Client: Acyl carrier proteins carry their phosphopantetheine arm on a conserved serine, and that serine lies in the site this antibody Fv is designed to cover. The target is the acyl carrier protein of an unclassified Spirochaetota bacterium.

Target: MFMNEIKARVKRIIANQLEVEEDMLSDDATLFKDLGADSIDTVELVIAFEVEFDIEIPEEEAEKLYSLKDIYSYVNSRIAGK

Starting design: VH: QVQLQESGPGLVKPSETLSLTCTVSGGSIRDSGYLWGWIRQPPGKGLEWIGSILGGRIVGYNPSLKSRVTISVDTSKNQFSLKMNSMTAADTAVYYCARLPIYRRKHRRRRERNKNDYWGQGTLVTVSS VL: QSALTQPPSVSGAPGQRVAISCTGSSANIGAGYSVHWYQQLPRTAPKLLIYGDNKRASGVPDRFSGSQSGTSASLVITGLQPEDEADYFCQSLDNSLRLGVFGTGTKVTVL

Predicted structure:
């Protein structure tokens, strides 16, 4: 799966779940401060990424997913390792 | 009908570790539509959240307890458990497990997903020598 | 450790109106998180009474109503009855705790 496909799928999930416009989803946008995610949102997003990409995200890795670029990099690394 | 039942010791010595298990029937703790939690209540006092899970994942821990609390999930047994280290007399309380409502005013389409609550009967844990 | 403040007690005669305040902050109620209310009868587990600021849980009489404004919420009981004598707790999510937080609790006494 190419990086542009990963970005498109991640953006779609975040925009739908957080009910935000895709133009708010710059690479540096943070889930909590910029996009208004709460702790329930964050867990729901992690579950959605696990389902979408057929990966398991350990708690210690999930805690490091602050921004869009963090998510893109992590998902790409997990898919490549499959 | 969802039912929750706490199990574990009623007496714990100071400095030792509390271990409690919540067994769920009539619903799955893996279902990402439901929030499950541990709550405690010291005798004659208010309710205190300890921590919660959603879809089998930890949502968060009470920061004042986080350094000594672990919640674990066993989906094969449909159970979630509480481990609390370094118990003191201040930790004497009734411990509840519960399924809690999710309603977030800030969402339009995903605002309400569960409007019911279910509680275990509670288990008194006394910390005494 | 408490983030939501309630009066310790309120009282009223049967048939009267009582109100319970729940005072929060910009980190919880003021951040757009809904307020839930729980009733706890003596020696029982709490039970959901009001969810989503103002919606009654199943089986809750219409004499119970909730409201929210700014960083605060209120539970109102009209037509107070002896069985309403209980402890009442508000609850909201909280950004600082990254978890839910309960109010300090209010004992309602029916005179």
């Amino acid at each position: 799966m190419f990086m542009n496909e990963i970005k498109a799928r991640v953006k779609r999930i975040i925009a739908n779940q957080l009910e935000v416009e895709e133009d708010m989803l710059s690479d540096d946008a943070t889930l909590f401060k910029d996009l208004g995610a709460d702790s329930i949102d964050t867990v729901e997003l992690v579950i959605a990424f696990e389902v979408e990409f057929d990966i398991e995200i350990p708690e210690e890795e999930a805690e490091k997913l602050y921004s869009l670029k963090d998510i893109y990099s992590y998902v790409n690394s997990r898919i490549a390792g499959k | 009908q969802v039912q929750l039942q706490e199990s574990g010791p009623g007496l714990v010595k100071p400095s030792e570790t509390l271990s409690l298990t919540c067994t769920v029937s009539g619903g799955s703790i893996r279902d990402s539509g439901y929030l499950w939690g541990w709550i405690r209540q010291p005798p004659g006092k208010g309710l205190e959240w300890i921590g919660s899970i959603l879809g089998g994942r930890i949502v968060g821990y009470n920061p004042s307890l986080k350094s000594r609390v672990t919640i674990s999930v066993d989906t094969s047994k449909n159970q979630f458990s509480l481990k609390m280290n370094s118990m003191t007399a201040a930790d004497t309380a009734v411990y509840y497990c519960a399924r809690l409502p999710i309603y977030r005013r800030k969402h339009r389409r995903r605002r309400e997903r569960n409007k019911n609550d279910y509680w275990g009967q509670g288990t008194l844990v006394t910390v005494s020598s | 450790q408490s983030a939501l403040t309630q009066p310790p007690s309120v009282s009223g005669a049967p048939g009267q109106r009582v109100a319970i305040s729940c005072t929060g902050s910009s980190a919880n109620i003021g951040a757009g998180y809904s307020v839930h209310w729980y009733q706890q009868l003596p020696r029982t587990a709490p039970k959901l009474l009001i969810y989503g600021d103002n919606k009654r849980a199943s089986g809750v009489p219409d004499r119970f109503s909730g409201s929210q404004s700014g960083t605060s919420a209120s539970l109102v009981i009209t037509g107070l009855q002896p069985e309403d004598e209980a402890d009442y707790f508000c609850q909201s999510l909280d950004n600082s705790l990254r978890l839910g937080v309960f109010g300090t609790g209010t004992k309602v006494t029916v005179l």

What surrounds the serine?

Consultant: Ser39 adjoins a hydrophobic helical face of Ile40, Val43, Val46 and Ile47, bordered by the acidic Asp38, Asp41, Glu44 and Glu50. CDR-H2 covers the face, an arginine-rich CDR-H3 meets the acids, and the light chain sits around Ser39. All structures and binding outcomes here are computed predictions, not measurements. H: and L: mark the antibody's heavy and light chains, each numbered sequentially; unprefixed residues are the target's.

Client: How does H:p.Arg104Asn + L:p.Leu93Tyr compare with the start?

Consultant: H:Arg104 forms salt bridges with Asp38, Asp41 and Glu44, and both old residues rest against Ile40. The mutant is a predicted gain and becomes the running best. H:Asn104 has no lasting contact, but H:Arg105 picks up Asp38. L:Tyr93 keeps Ile40 and hydrogen-bonds to Ser39, while L:Asn95 engages Asp38 and Ser39. A closer light-chain fit may help, though neither swap can be credited alone.

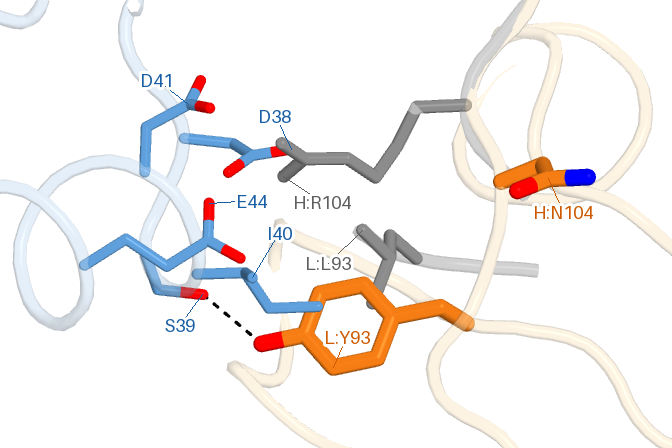
L:p.Leu93Tyr + H:p.Arg104Asn near Asp38, Ser39, Ile40, Asp41 and Glu44, with old side chains gray, new ones orange and target residues blue. In every panel, a dashed line is a polar contact in that particular model; some don't hold up in repeat predictions, and the text doesn't count them.

Client: What about H:p.Ser32Arg, in CDR-H1?

Consultant: The serine just grazes Ile47. Predicted affinity is about the same, so the running best stands. Arginine lies more fully against Ile47, but that hydrocarbon offers its charge no partner, which may be why nothing is gained.

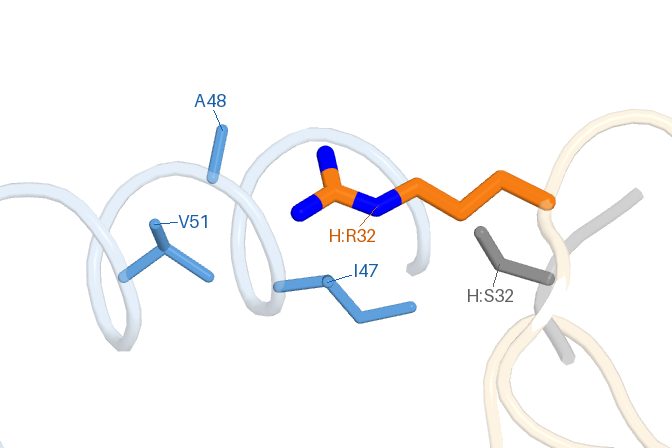
H:p.Ser32Arg beside Ile47, Ala48 and Val51.

Client: And H:p.Leu100Ala?

Consultant: This leucine, at the base of CDR-H3, has no stable target contact. The mutant outperforms in silico and is carried forward. Alanine makes no contact either, but the pose moves: H:Ile102 reaches Glu44, and H:Arg111 and H:Arg113 pair with Asp38, while H:Arg105 and H:Arg108 lose salt bridges. The smaller side chain probably lets the loop settle differently.

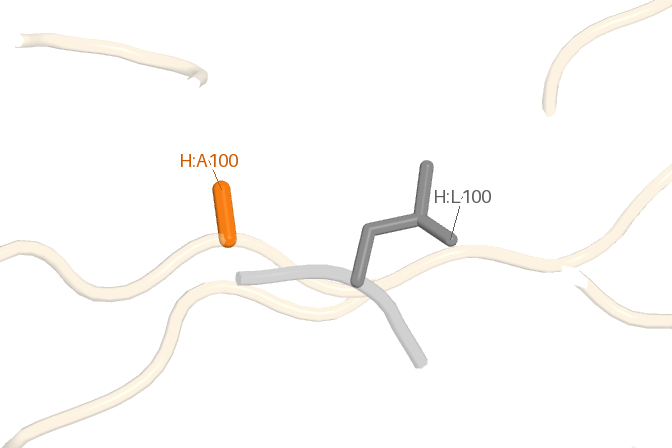
H:p.Leu100Ala, with no target residue near enough to draw.

Client: What happens with H:p.Ile102Leu + H:p.Arg111Lys?

Consultant: H:Ile102 touches Ile40 and Glu44; H:Arg111 pairs with Asp38 and Asp41 and hydrogen-bonds to the Gly36 backbone. The calculation finds little difference, and neither swap is kept. Leucine retains only Glu44, and lysine merely brushes Gly36 and Asp38. H:Arg105 gains Leu18 and a salt bridge to Asp41, so a neighboring arginine may be compensating.

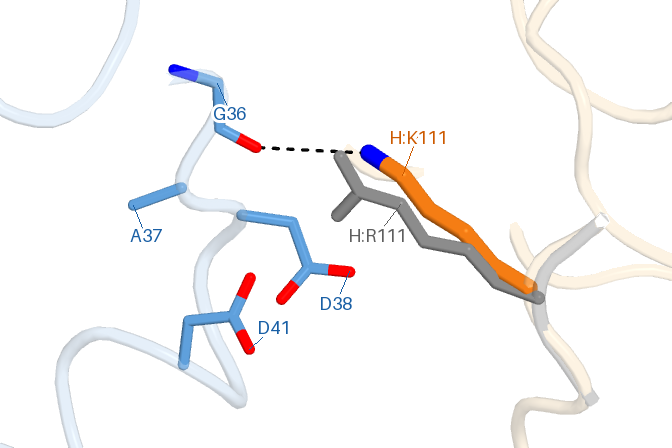
H:p.Arg111Lys beside Gly36, Ala37, Asp38 and Asp41.

Client: And H:p.Lys106Asn, in the same loop?

Consultant: The lysine has no regular partner in the running best. Predicted binding holds level, and lysine stays. Asparagine leans on Glu19 while its neighbors reach Leu18 and Glu19, peripheral contacts that seem to add little.

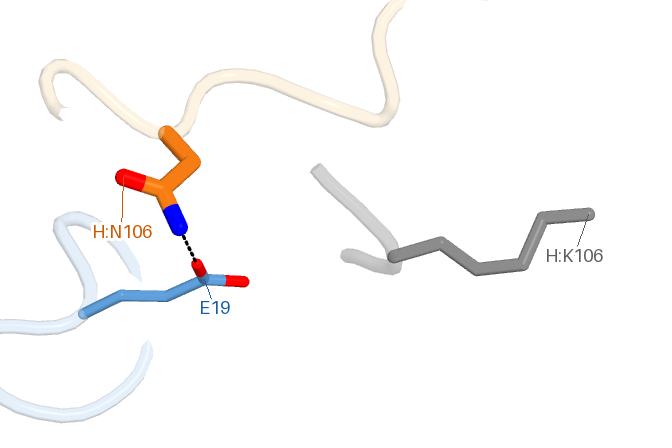
H:p.Lys106Asn near Glu19, with the old binder overlaid on the new pose.

Client: How does H:p.Leu54Thr + H:p.Gly55Gln + H:p.Arg108Leu fare?

Consultant: In CDR-H2, H:Leu54 sits against Val43 and Glu44, and H:Gly55 skims Ile47; H:Arg108 has no persistent contact. This is a large predicted loss, and the swaps are dropped. Threonine hardly reaches Val43 and Ile47, glutamine rests on Ile47, and H:Leu108 remains unengaged. Lost hydrophobic cover at H:54 is a plausible cause, though replacing glycine could also strain the turn.

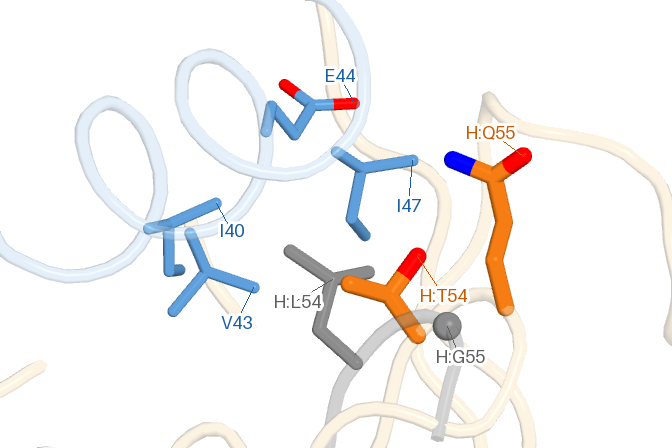
H:p.Leu54Thr + H:p.Gly55Gln facing Ile40, Val43, Glu44 and Ile47.

Client: What of H:p.Leu54Phe + H:p.Tyr103His + L:p.Tyr33His?

Consultant: H:Leu54 again starts on Val43 and Glu44, and H:Tyr103 has no settled contact. L:Tyr33, in CDR-L1, lies against Asp38 and hydrogen-bonds to it. The mutant is strongly disfavored by the calculation and set aside. No reliable pose emerges, so contacts cannot tell us which swap is responsible.

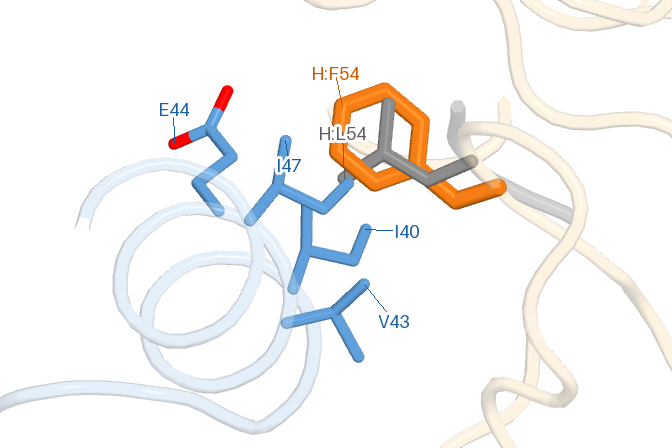
H:p.Leu54Phe with Ile40, Val43, Glu44 and Ile47.

Client: And H:p.Arg113Met + L:p.Tyr93Phe + L:p.Arg98Lys?

Consultant: H:Arg113 bridges to Asp38 and Asp41 and touches Ile40. In CDR-L3, L:Tyr93 meets Ser39 and Ile40, and L:Arg98 rests on Ser39. Predicted affinity decreases sharply, leaving the running best in place. The new light-chain residues keep their packing, without the tyrosine's hydrogen bond. Methionine disengages, the pose moves, and H:Arg111 loses its salt bridges too. I suspect the missing charge beside the aspartates, but that swap is not isolated.

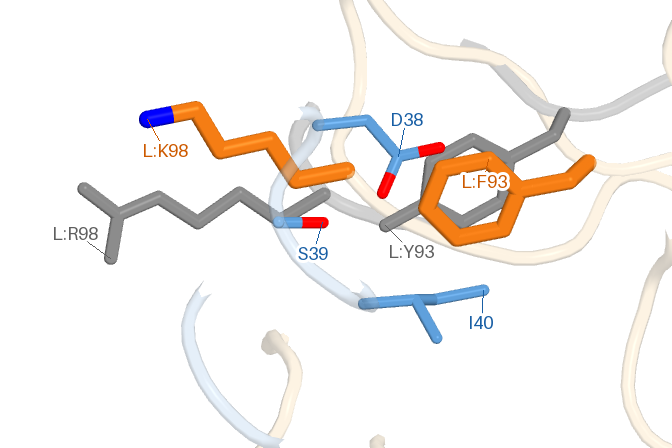
L:p.Tyr93Phe + L:p.Arg98Lys around Asp38, Ser39 and Ile40.

Client: What does L:p.Tyr93Phe do alone?

Consultant: Tyrosine offers a hydroxyl to Ser39 and a ring to Ile40. The result is roughly a tie in silico, and tyrosine is retained. Phenylalanine still covers Ile40, so the hydrogen bond looks dispensable. The previous loss therefore probably involves the other swaps.

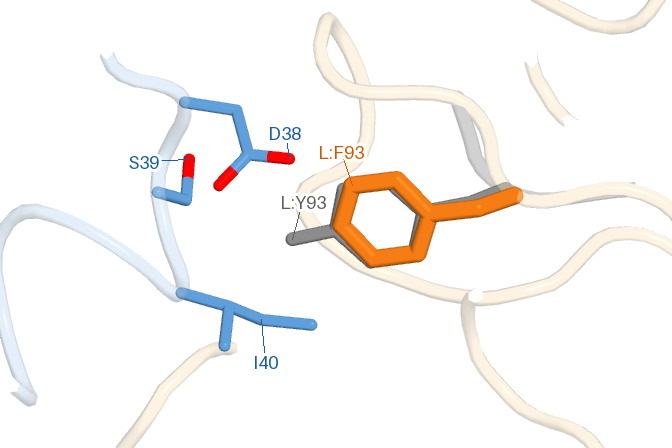
L:p.Tyr93Phe beside Asp38, Ser39 and Ile40.

Client: How about H:p.Gly33Lys + H:p.Leu54Ile + H:p.Ile58Thr?

Consultant: H:Gly33 has no lasting contact, H:Leu54 lies on Val43 and Glu44, and H:Ile58 grazes Val43 and Glu59. The mutant is a better predicted binder, and all three swaps join the running best. H:Ile54 spans Ile40, Val43 and Ile47, and H:Leu35 now reaches Ile40; contacts at the other two positions are unchanged. Isoleucine's branching may suit this hydrophobic face, although its companions could contribute indirectly.

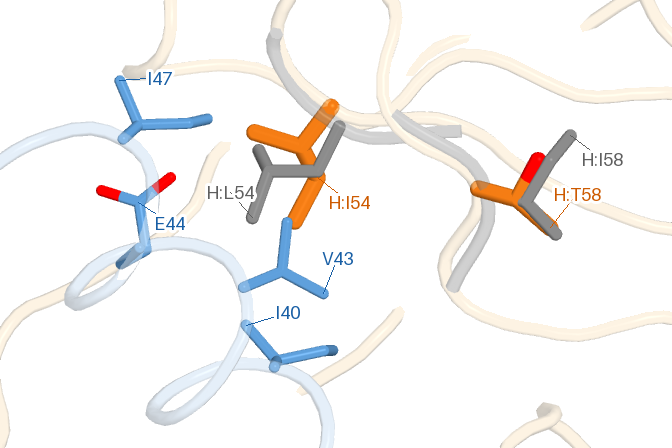
H:p.Leu54Ile + H:p.Ile58Thr with Ile40, Val43, Glu44 and Ile47.

Client: What does H:p.Ile102Lys give?

Consultant: The isoleucine nestles against Ile40 and Glu44. Lysine underperforms in silico and is not adopted. It only brushes Glu44, and H:Ile54 loses Val43. Even beside an acid, this position seems to need hydrophobic packing more than positive charge.

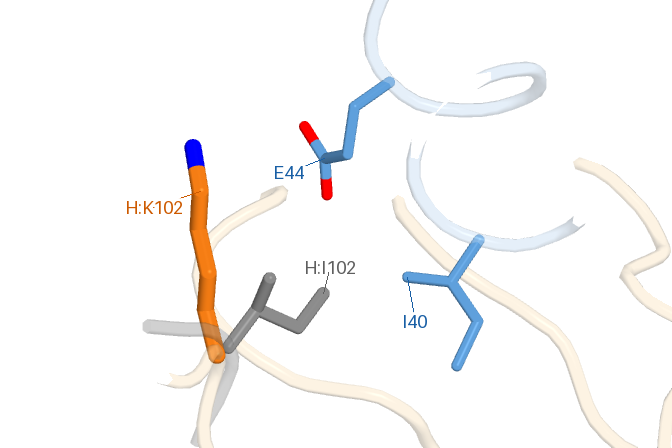
H:p.Ile102Lys near Ile40 and Glu44.

Client: And H:p.Ser32Phe + L:p.Tyr33Trp?

Consultant: H:Ser32 now rests on Ile47, and L:Tyr33 holds Asp38. The calculation heavily disfavors the pair, so it is discarded. In a shifted pose, phenylalanine meets Val46, tryptophan finds no stable partner, and H:Arg111 loses Gly36 and Asp38. Either bulky ring could be displacing the antibody.

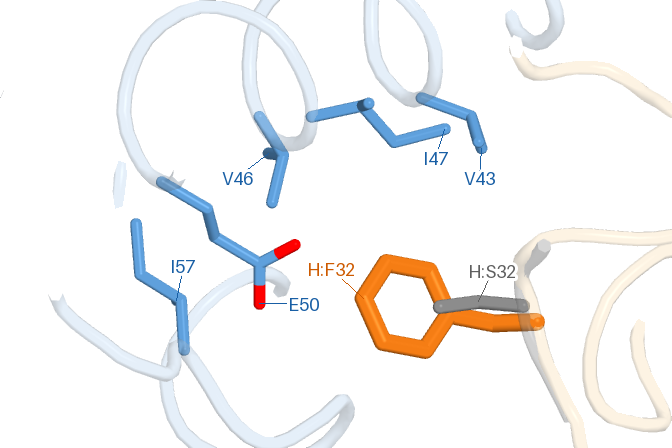
H:p.Ser32Phe near Val43, Val46, Ile47, Glu50 and Ile57, with the old binder overlaid on the new pose.

Client: What about L:p.Tyr33Lys?

Consultant: The tyrosine both packs against Asp38 and hydrogen-bonds to it. Predicted affinity decreases steeply, and tyrosine stays. Lysine could in principle pair with aspartate, but there is no trustworthy pose to inspect. Charge alone apparently cannot replace the phenol ring.

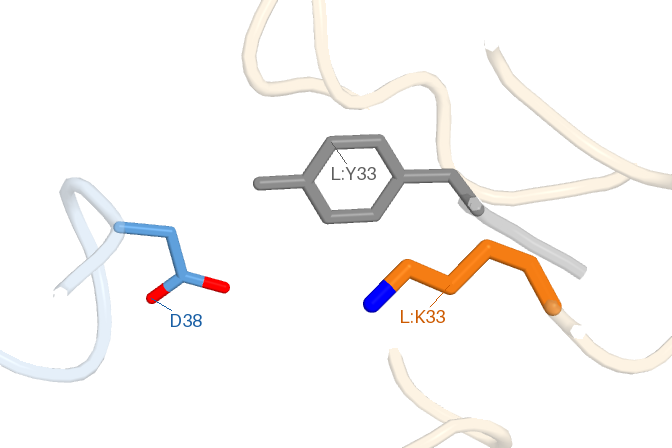
L:p.Tyr33Lys beside Asp38.

Client: And L:p.Tyr33His by itself?

Consultant: The same Asp38 contacts are at stake. This mutant is a far poorer predicted binder and is not kept. Its pose is also uncertain, but histidine's shorter reach might explain why another polar aromatic does not suffice. This swap alone could account for the earlier loss that included H:p.Leu54Phe, leaving that phenylalanine's effect unknown.

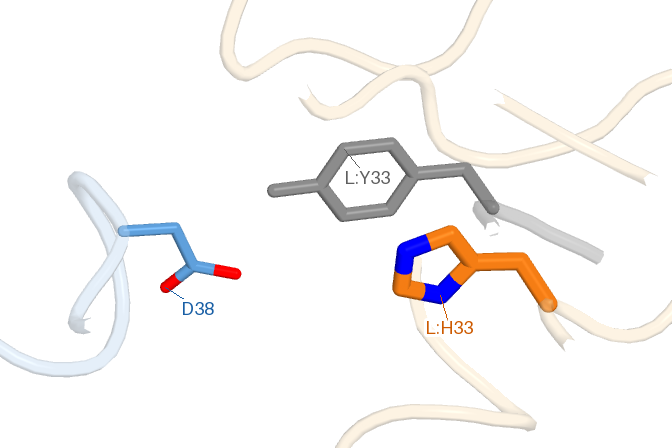
L:p.Tyr33His beside Asp38.

Client: How does H:p.Ile54Leu + L:p.Tyr93Leu compare?

Consultant: Both swaps restore starting residues. H:Ile54 covers Ile40, Val43 and Ile47, while L:Tyr93 touches Ser39 and Ile40. A large predicted loss follows, and the running best stands. H:Leu54 returns to Val43 and Glu44, and L:Leu93 loses touch. H:Val59 gains contacts on the helix, but the bonds from H:Arg111 and L:Tyr33 to Asp38 disappear. Packing around Ile40 may support that polar network, though the swaps' shares cannot be separated.

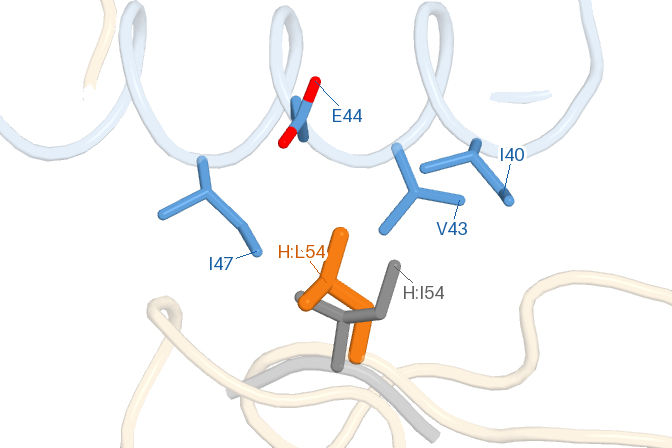
H:p.Ile54Leu facing Ile40, Val43, Glu44 and Ile47.

Client: Which design comes out best overall?

Consultant: The one carrying H:p.Gly33Lys + H:p.Leu54Ile + H:p.Ile58Thr + H:p.Leu100Ala + H:p.Arg104Asn + L:p.Leu93Tyr. It is a far better predicted binder than the start, with a confidently modelled interface.

Final design: VH: QVQLQESGPGLVKPSETLSLTCTVSGGSIRDSKYLWGWIRQPPGKGLEWIGSIIGGRTVGYNPSLKSRVTISVDTSKNQFSLKMNSMTAADTAVYYCARAPIYNRKHRRRRERNKNDYWGQGTLVTVSS VL: QSALTQPPSVSGAPGQRVAISCTGSSANIGAGYSVHWYQQLPRTAPKLLIYGDNKRASGVPDRFSGSQSGTSASLVITGLQPEDEADYFCQSYDNSLRLGVFGTGTKVTVL

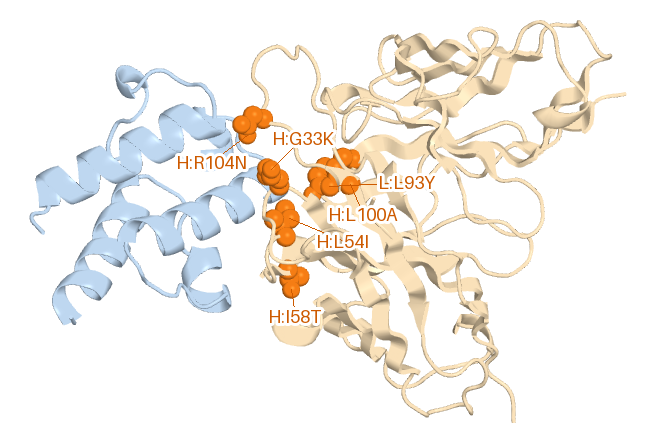
The whole final complex, with the target pale blue, the binder pale orange and side chains that differ from the start as orange spheres.

Client: So what does this target want from a binder?

Consultant: The predictions favor hydrophobic cover over Ile40, Val43 and Ile47: isoleucine at H:54, an aliphatic side chain at H:102, and tyrosine or phenylalanine at L:93. Around Asp38 and Asp41, they favor tyrosine at L:33 with CDR-H3 arginines, of which H:Arg111 appears replaceable by lysine. H:Arg57 contacts Val43, Val46 and Glu50, though its importance is untested. Behind the interface, they prefer a small alanine to leucine at H:100.

They argue against replacing L:Tyr33 or putting lysine at H:102, however attractive the nearby acids look. Less directly, the combined swaps warn against a small polar residue at H:54 and against removing the charge at H:113.